# Designing a minibinder against a DUF2118 protein

The target was a DUF2118 domain-containing protein from Sulfolobaceae, possibly a single domain of the full protein.

Target sequence: MKLKIVPPPSPYKGKRYAVVSKKNAEYLGDYAKIITKTKEIILKVGVSNKINDNEIGISRLFISGEDEAEVEPKKIEESREIVIKTPLRIDGLEDYIRKILFQQPVYEGEKIFIPFIHGKIEIEIKKVDNQLGFIGKSTLIILV

The site comprised a loop from Pro87 to Gly92, a helical stretch including Tyr96 and Lys99, and a segment from Pro115 to His118, along with Lys15. The binder was a 77-residue helical protein that met this surface with helices 1 and 3.

Starting binder: NSELEKIFIEMYNRLGELAEKFKDNEEIRKKIKEKRKEFGKIVSKYLKSKSKKDKKEAKKFLIYLLFFVYDLLEKNQ

This is the structural model for those sequences.
């Protein structure tokens, strides 16, 4: 489906979501592939009654400079194991990462900024089962 | 190691900044200062002993504080 890109409403501002109407969420399911002229990304689907049926709410952090996207359902499975490169190896940091990225899609080679103390640190997804999956309760997170 | 010690000090200072940010909410400010005081004691003990036990306790509390700060900022943006 072709949707107009708009700013996401609260509580989705700045978050890793594709926010759609209830009708479109029923069609898309939990995850959507978003295709623009310049890029292709996968985001978790969020629902808001503040987003019209012809619209999709996406933060500029993930897509900027585009006003339209082709949007389709994407099936993603929970990863069994994910290897993450961090600037710091602290026992328990993996549980913090799980909280921040819970149910978020991740792909091999992805660089993600997560909140850390005064700002953000960059982590790199080194390995994911089948190159793409989501982080869940059962996902083993290995820090390198 | 010295990088980990810098991170402990960085979190201690961050909690001071957050206490000032929430100066108009006495309940939140007191909670932050209590966590800061407890962390300061744990870090000071580690910096004196340099033992593996004290290092482990400081790391554990740091992780707790990451959750605490994240939740605090999410609820009060």
């Amino acid at each position: 489906m072709k949707l107009k890109i708009v700013p996401p409403p609260s509580p989705y501002k700045g978050k890793r979501y594709a926010v759609v109407s209830k009708k479109n969420a029923e069609y898309l399911g939990d995850y959507a592939k978003i295709i623009t002229k310049t890029k292709e990304i996968i985001l978790k689907v969020g629902v808001s009654n503040k987003i019209n049926d012809n619209e999709i709410g996406i933060s500029r952090l993930f897509i900027s400079g585009e006003d339209e996207a082709e949007v389709e359902p994407k099936k993603i499975e929970e990863s069994r194991e994910i290897v993450i490169k961090t600037p710091l190896r602290i026992d328990g940091l993996e549980d913090y990462i799980r909280k921040i990225l819970f149910q978020q899609p991740v792909y091999e080679g992805e660089k993600i900024f997560i909140p850390f103390i005064h700002g953000k640190i960059e982590i790199e997804i080194k390995k994911v089962d089948n190159q793409l999956g989501f982080i869940g309760k059962s996902t083993l997170i290995i820090l390198v | 190691n010295s990088e980990l010690e810098k991170i402990f000090i960085e979190m201690y200072n961050r909690l001071g900044e957050l206490a000032e940010k929430f100066k108009d909410n006495e309940e939140i400010r007191k909670k932050i200062k209590e966590k800061r005081k407890e962390f300061g004691k744990i870090v000071s003990k580690y910096l004196k002993s340099k033992s593996k036990k004290d290092k482990k306790e400081a790391k554990k509390f740091l992780i707790y504080l990451l959750f605490f700060v994240y939740d605090l900022l999410e609820k009060n943006q």

All structures and outcomes below were computed, and none was confirmed by experiment. Each step altered the best design so far, called the incumbent, and was compared with it.

## Beside His118 and Gly92

In step 1, the predicted consequence of E3Q+E10A was stronger binding. Both changes removed a negative charge from helix 1. Glu3 had only grazed the target's Leu88, whereas Gln3 settled against it. Glu10 had lain against the target's Ile117 and His118, and Ala10 instead hydrogen-bonded to His118 through its backbone. Shedding charge beside nonpolar side chains may have helped, but neither change could be credited alone. This variant became the incumbent.

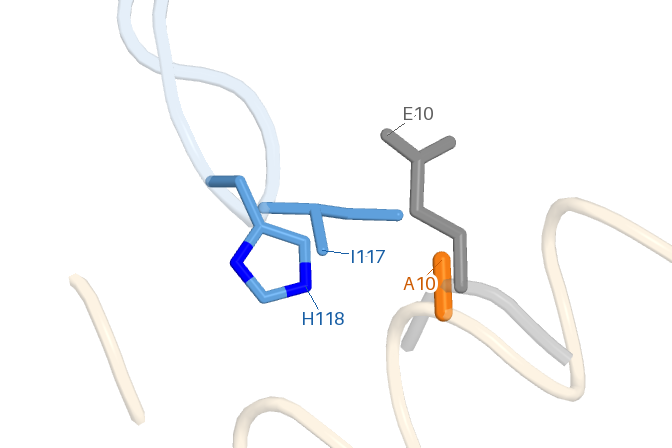
E10A beside the target's Ile117 and His118, with the old side chain in gray, the new one in orange and target residues in blue. Only one of the repeated predictions is pictured each time, with dashes for its possible hydrogen bonds; the text follows the consensus of the predictions, so the two can differ.

In step 2, I63E made the binder a far poorer partner in the prediction. Ile63, on helix 3, had rested on the target's Ile90 and Gly92. With glutamate there, the binder could not be placed reliably. A carboxylate in this nonpolar contact would lose water without gaining a partner, a likely reason for the setback.

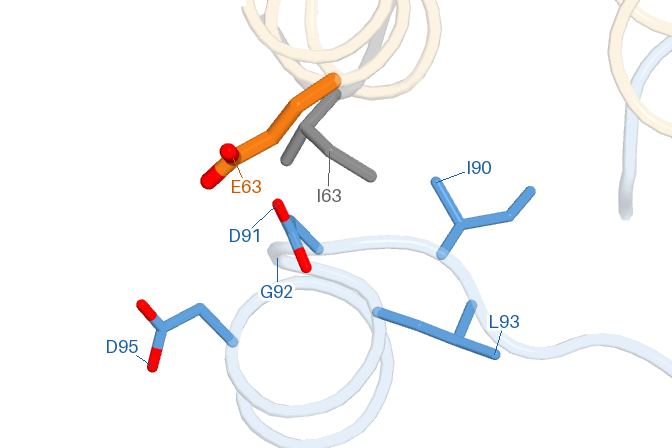
I63E with the target's Ile90, Asp91, Gly92, Leu93 and Asp95.

When K60R was made in step 3, predicted binding stayed about level. Neither lysine nor arginine at this helix 3 position kept a steady hold on the target, and the positive charge was conserved. The incumbent remained.

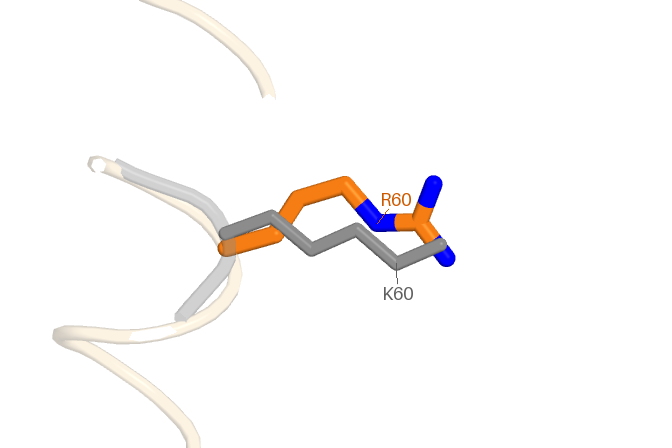
K60R, with no target residue near enough to show.

## Around Phe116

Compared with the incumbent, the step 4 binder carrying L66I+D71T showed a large loss of predicted affinity. On helix 3, Ile66 still touched the target's Tyr96 and Phe116, as leucine had. Thr71, however, only brushed the target's Lys99, with which Asp71 had formed a salt bridge. The binder's Tyr70 gained contact with Tyr96, while its Ile7 lost Phe116. The missing charge pair was a plausible cause, although the altered shape at position 66 could have contributed.

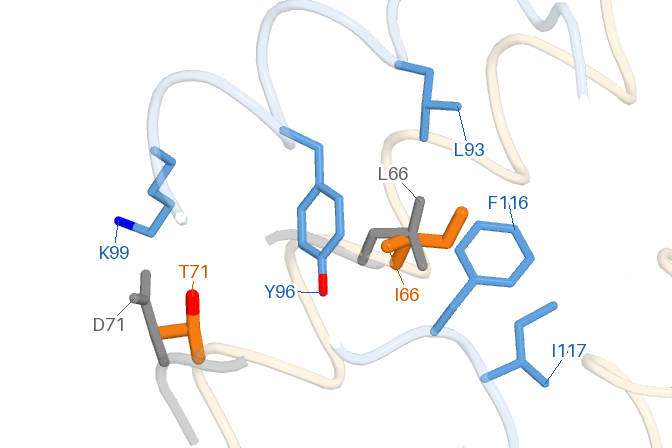
L66I+D71T with the target's Leu93, Tyr96, Lys99, Phe116 and Ile117.

In step 5, I7S+E17K weakened predicted binding. Ile7 had covered the target's Leu88 and Phe116, but the small, polar serine scarcely reached Leu88 and Ile117. Further along helix 1, Glu17 had hydrogen-bonded to the target's His118, whereas lysine found no steady partner. The binder's Arg14 also lost His118, although its Leu62 picked up Ile117. Either the reduced nonpolar cover or the lost hydrogen bond could have been responsible.

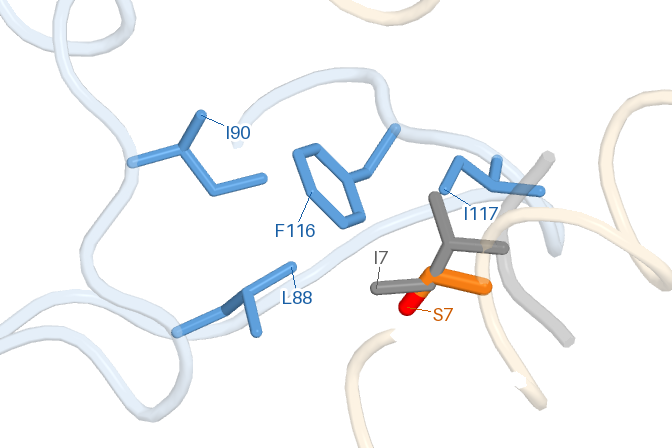
I7S with the target's Leu88, Ile90, Phe116 and Ile117.

In step 6, A10F+L66R was predicted to make the binder hold the target far less well. No dependable arrangement of the complex emerged, so the new contacts were unknown. Phenylalanine added bulk where Ala10 had approached the target's His118, and arginine put a charge where Leu66 had met the aromatic Tyr96 and Phe116. Either might have disrupted the fit.

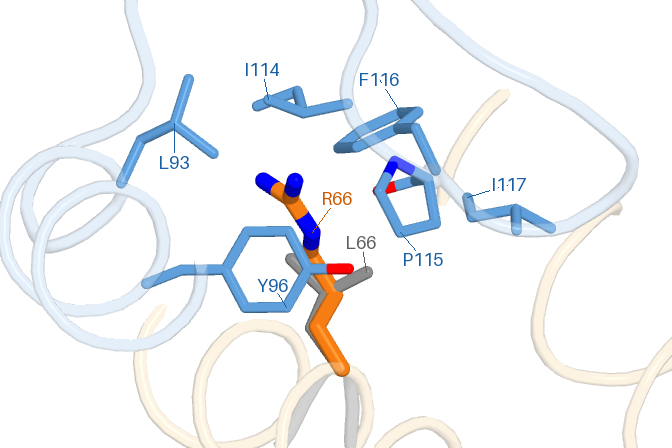
L66R, with the variant laid onto the earlier design's pose, near the target's Leu93, Tyr96, Phe116 and Ile117.

With L62Y+I63D in step 7, predicted binding fell steeply. On helix 3, Leu62 had only skimmed the target's Ile90, while Ile63 had sat against Ile90 and Gly92. The variant's position on the target was uncertain. The result agreed with step 2 in suggesting that position 63 rejected acidic side chains, and it left the effect of the larger tyrosine unresolved.

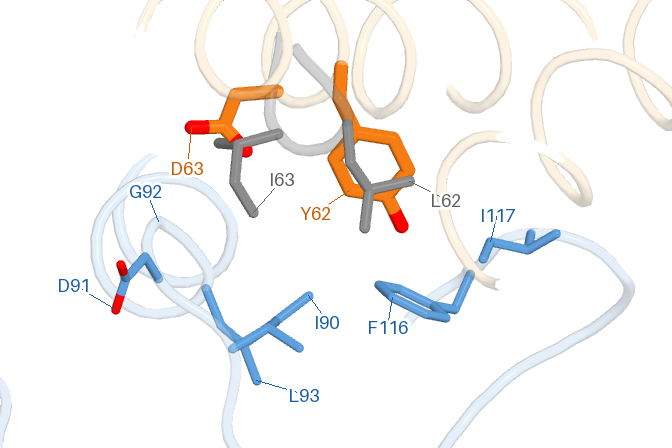
L62Y+I63D with the target's Ile90, Asp91, Gly92, Leu93, Phe116 and Ile117.

Relative to the incumbent, the step 8 binder with I63V+L66I lost predicted affinity. Val63 kept the target's Ile90 and Gly92, and Ile66 kept Tyr96 and Phe116. As in step 4, which shared L66I, the binder's Tyr70 gained Tyr96 and its Ile7 lost Phe116. Nonpolar character was apparently not enough: valine is shorter than isoleucine, and isoleucine branches closer to the backbone than leucine, so either could have loosened the fit.

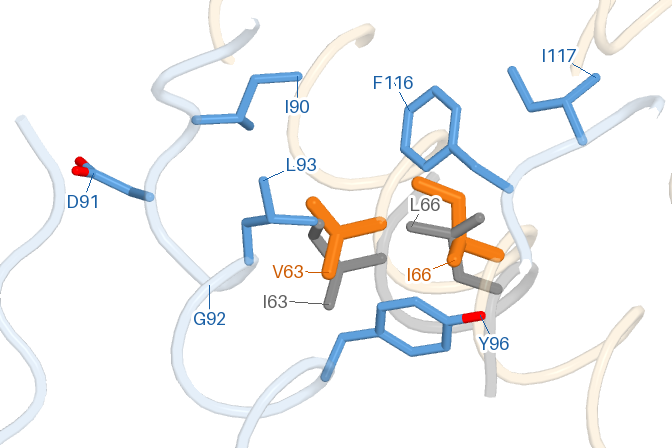
I63V+L66I with the target's Ile90, Gly92, Leu93, Tyr96 and Phe116.

## Helix 2 and the face toward Ile117

In step 9, E27K left predicted binding essentially intact. This helix 2 position made no lasting target contact with either side chain, which probably explained why even a charge reversal mattered little. The change was not retained.

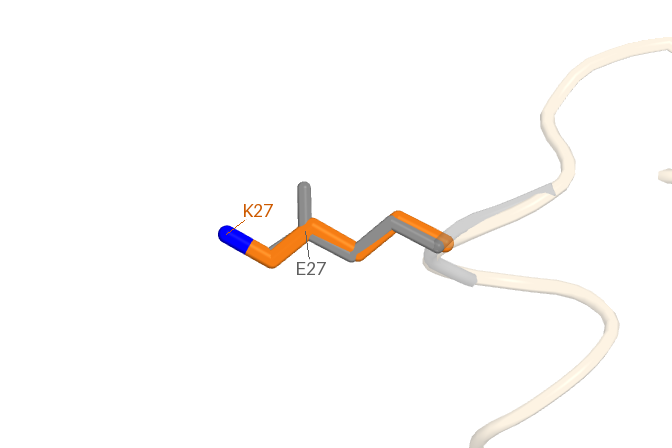
E27K, with no target residue within drawing distance.

In step 10, M11F+R14M made the binder much worse by prediction. On helix 1, Met11 had touched the target's Ile117, and Phe11 reached Phe116 as well, but the binder's Ile7 lost its own contact with Phe116. Met14 stayed against Ile117 and His118 without arginine's hydrogen bond to the Ile117 backbone. Crowding by the new ring, loss of that bond, or both could have accounted for the decline.

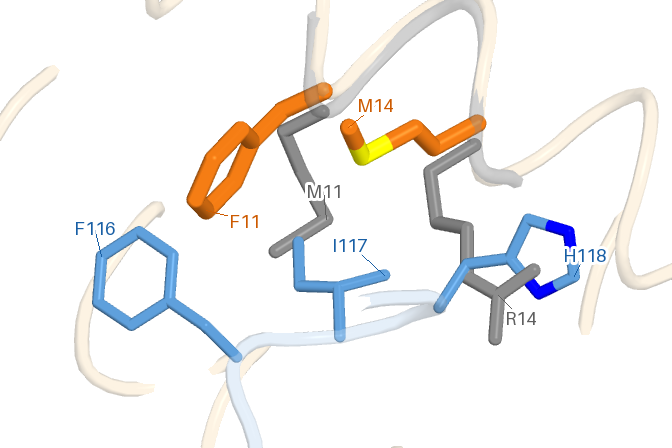
M11F+R14M, with the old binder laid onto the new pose, beside the target's Phe116, Ile117 and His118.

When I7L+R14Q was introduced in step 11, predicted binding hardly moved. Leu7 kept the target's Leu88 and exchanged Phe116 for Ile117, which the binder's Leu66 now also touched. Gln14 lay against Ile117 and His118 but lacked the backbone hydrogen bond. That bond therefore seemed dispensable, at least alongside Leu7, making it an incomplete explanation for step 10. The incumbent stood.

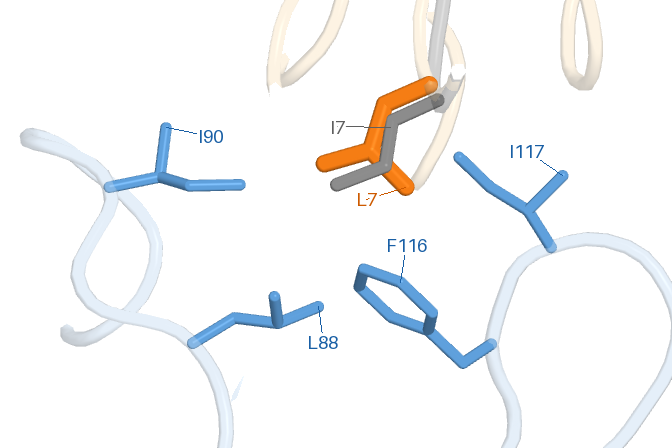
I7L with the target's Leu88, Ile90, Phe116 and Ile117.

Against the incumbent, the step 12 binder bearing L66A showed lower predicted affinity. Alanine still touched the target's Tyr96 and Phe116, but offered them less surface. Helix 1 lost contacts too: Ile7 with the target's Phe116, and both Arg14 and Glu17 with His118. This single change suggested that Leu66 both filled space against the aromatic pair and helped seat the rest of the binder.

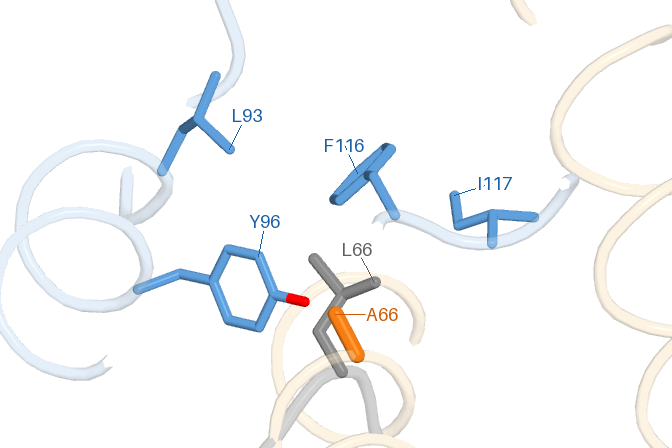
L66A with the target's Leu93, Tyr96, Phe116 and Ile117.

In step 13, the predicted effect of L47F on binding was negligible. Neither leucine nor the larger aromatic ring at this helix 2 position engaged the target consistently, and the change was set aside.

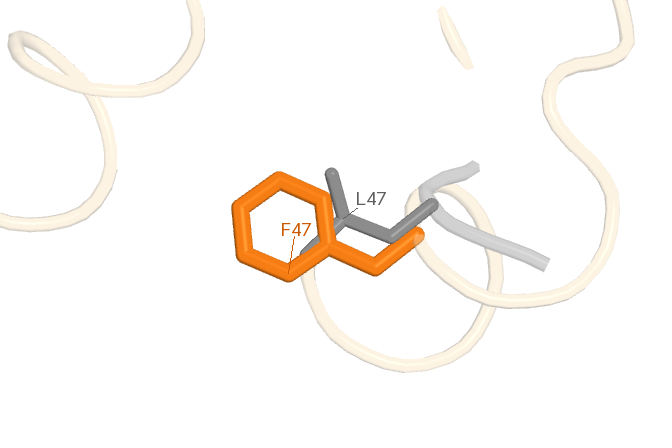
L47F, with no target residue close enough to appear.

In step 14, I32L made the binder neither better nor worse in the prediction. It exchanged nonpolar isomers on helix 2, both without stable contact with the target. The incumbent was kept.

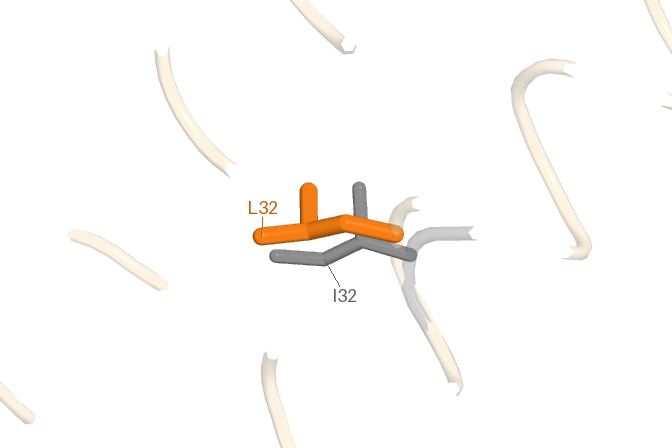
I32L, with no target residue in range.

## Helix 3 near Asp91

With K59Q in step 15, predicted binding rose. Lys59 had leaned on the target's Ile90. Gln59 instead lay against Asp91 and hydrogen-bonded to both its backbone and its side chain. The binder's Ile7 and Leu62 now met Ile90, and its Ala10 met Ile117. An amide can both donate and accept hydrogen bonds, which may have suited this loop while freeing Ile90 for nonpolar partners. This variant became the incumbent.

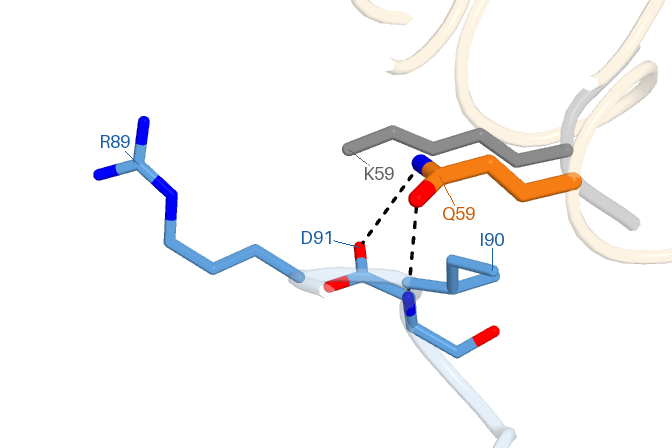
K59Q with the target's Arg89, Ile90 and Asp91.

Compared with this new incumbent, the step 16 binder carrying K60R showed about the same predicted affinity. Position 60 again had no steady target contact with either residue. Neighboring Gln59 lost its hydrogen bond to the target's Asp91 side chain, suggesting that this bond alone was not decisive. The change was not adopted.

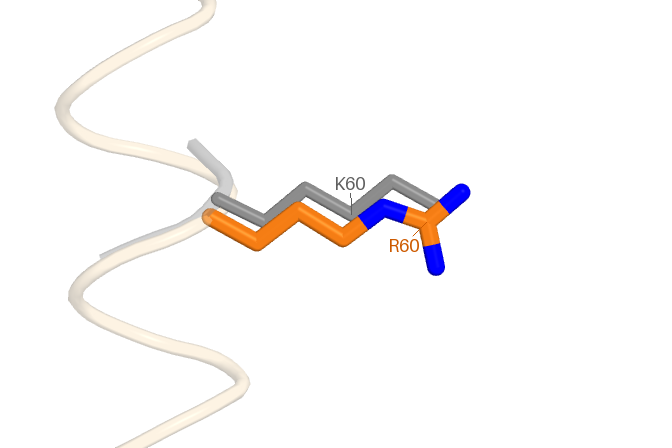
K60R in the Gln59 background, with no target residue near enough to show.

## The assembled interface

The best design came from step 15 and carried E3Q+E10A+K59Q. It was predicted to bind far better than the starting binder, with a confidently modelled interface.

Final binder: NSQLEKIFIAMYNRLGELAEKFKDNEEIRKKIKEKRKEFGKIVSKYLKSKSKKDKKEAQKFLIYLLFFVYDLLEKNQ

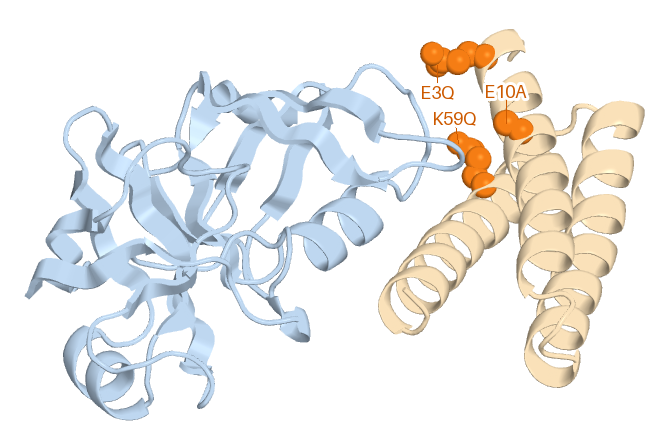
The final complex, with the target in pale blue, the binder in pale orange and side chains that differ from the start as orange spheres.

The predictions favored a closely fitted nonpolar center. The clearest cases were the binder's Ile63 against the target's Gly92 loop and its Leu66 against Tyr96 and Phe116. Isoleucine or leucine appeared suitable at binder position 7, beside Leu88. The binder's Phe67 and Tyr70 lay along the target's helix around Lys99, but were never varied.

At the rim, the predictions favored glutamine at binder position 59 for Asp91 and, as a pair, the uncharged Gln3 and small Ala10. The best design also kept Arg14 and Glu17 by the target's His118, and salt bridges from Asp71 to Lys99 and Glu74 to Lys15, although none of these was tested alone.

The predictions argued against an acid at position 63 and against shrinking Leu66. On the weaker evidence of paired changes, they also disfavored isoleucine or arginine at 66, serine at 7, phenylalanine at 10 or 11, and loss of the acids at 17 and 71. The substitutions tried at positions 27, 32, 47 and 60, which had no steady target contact, made little difference.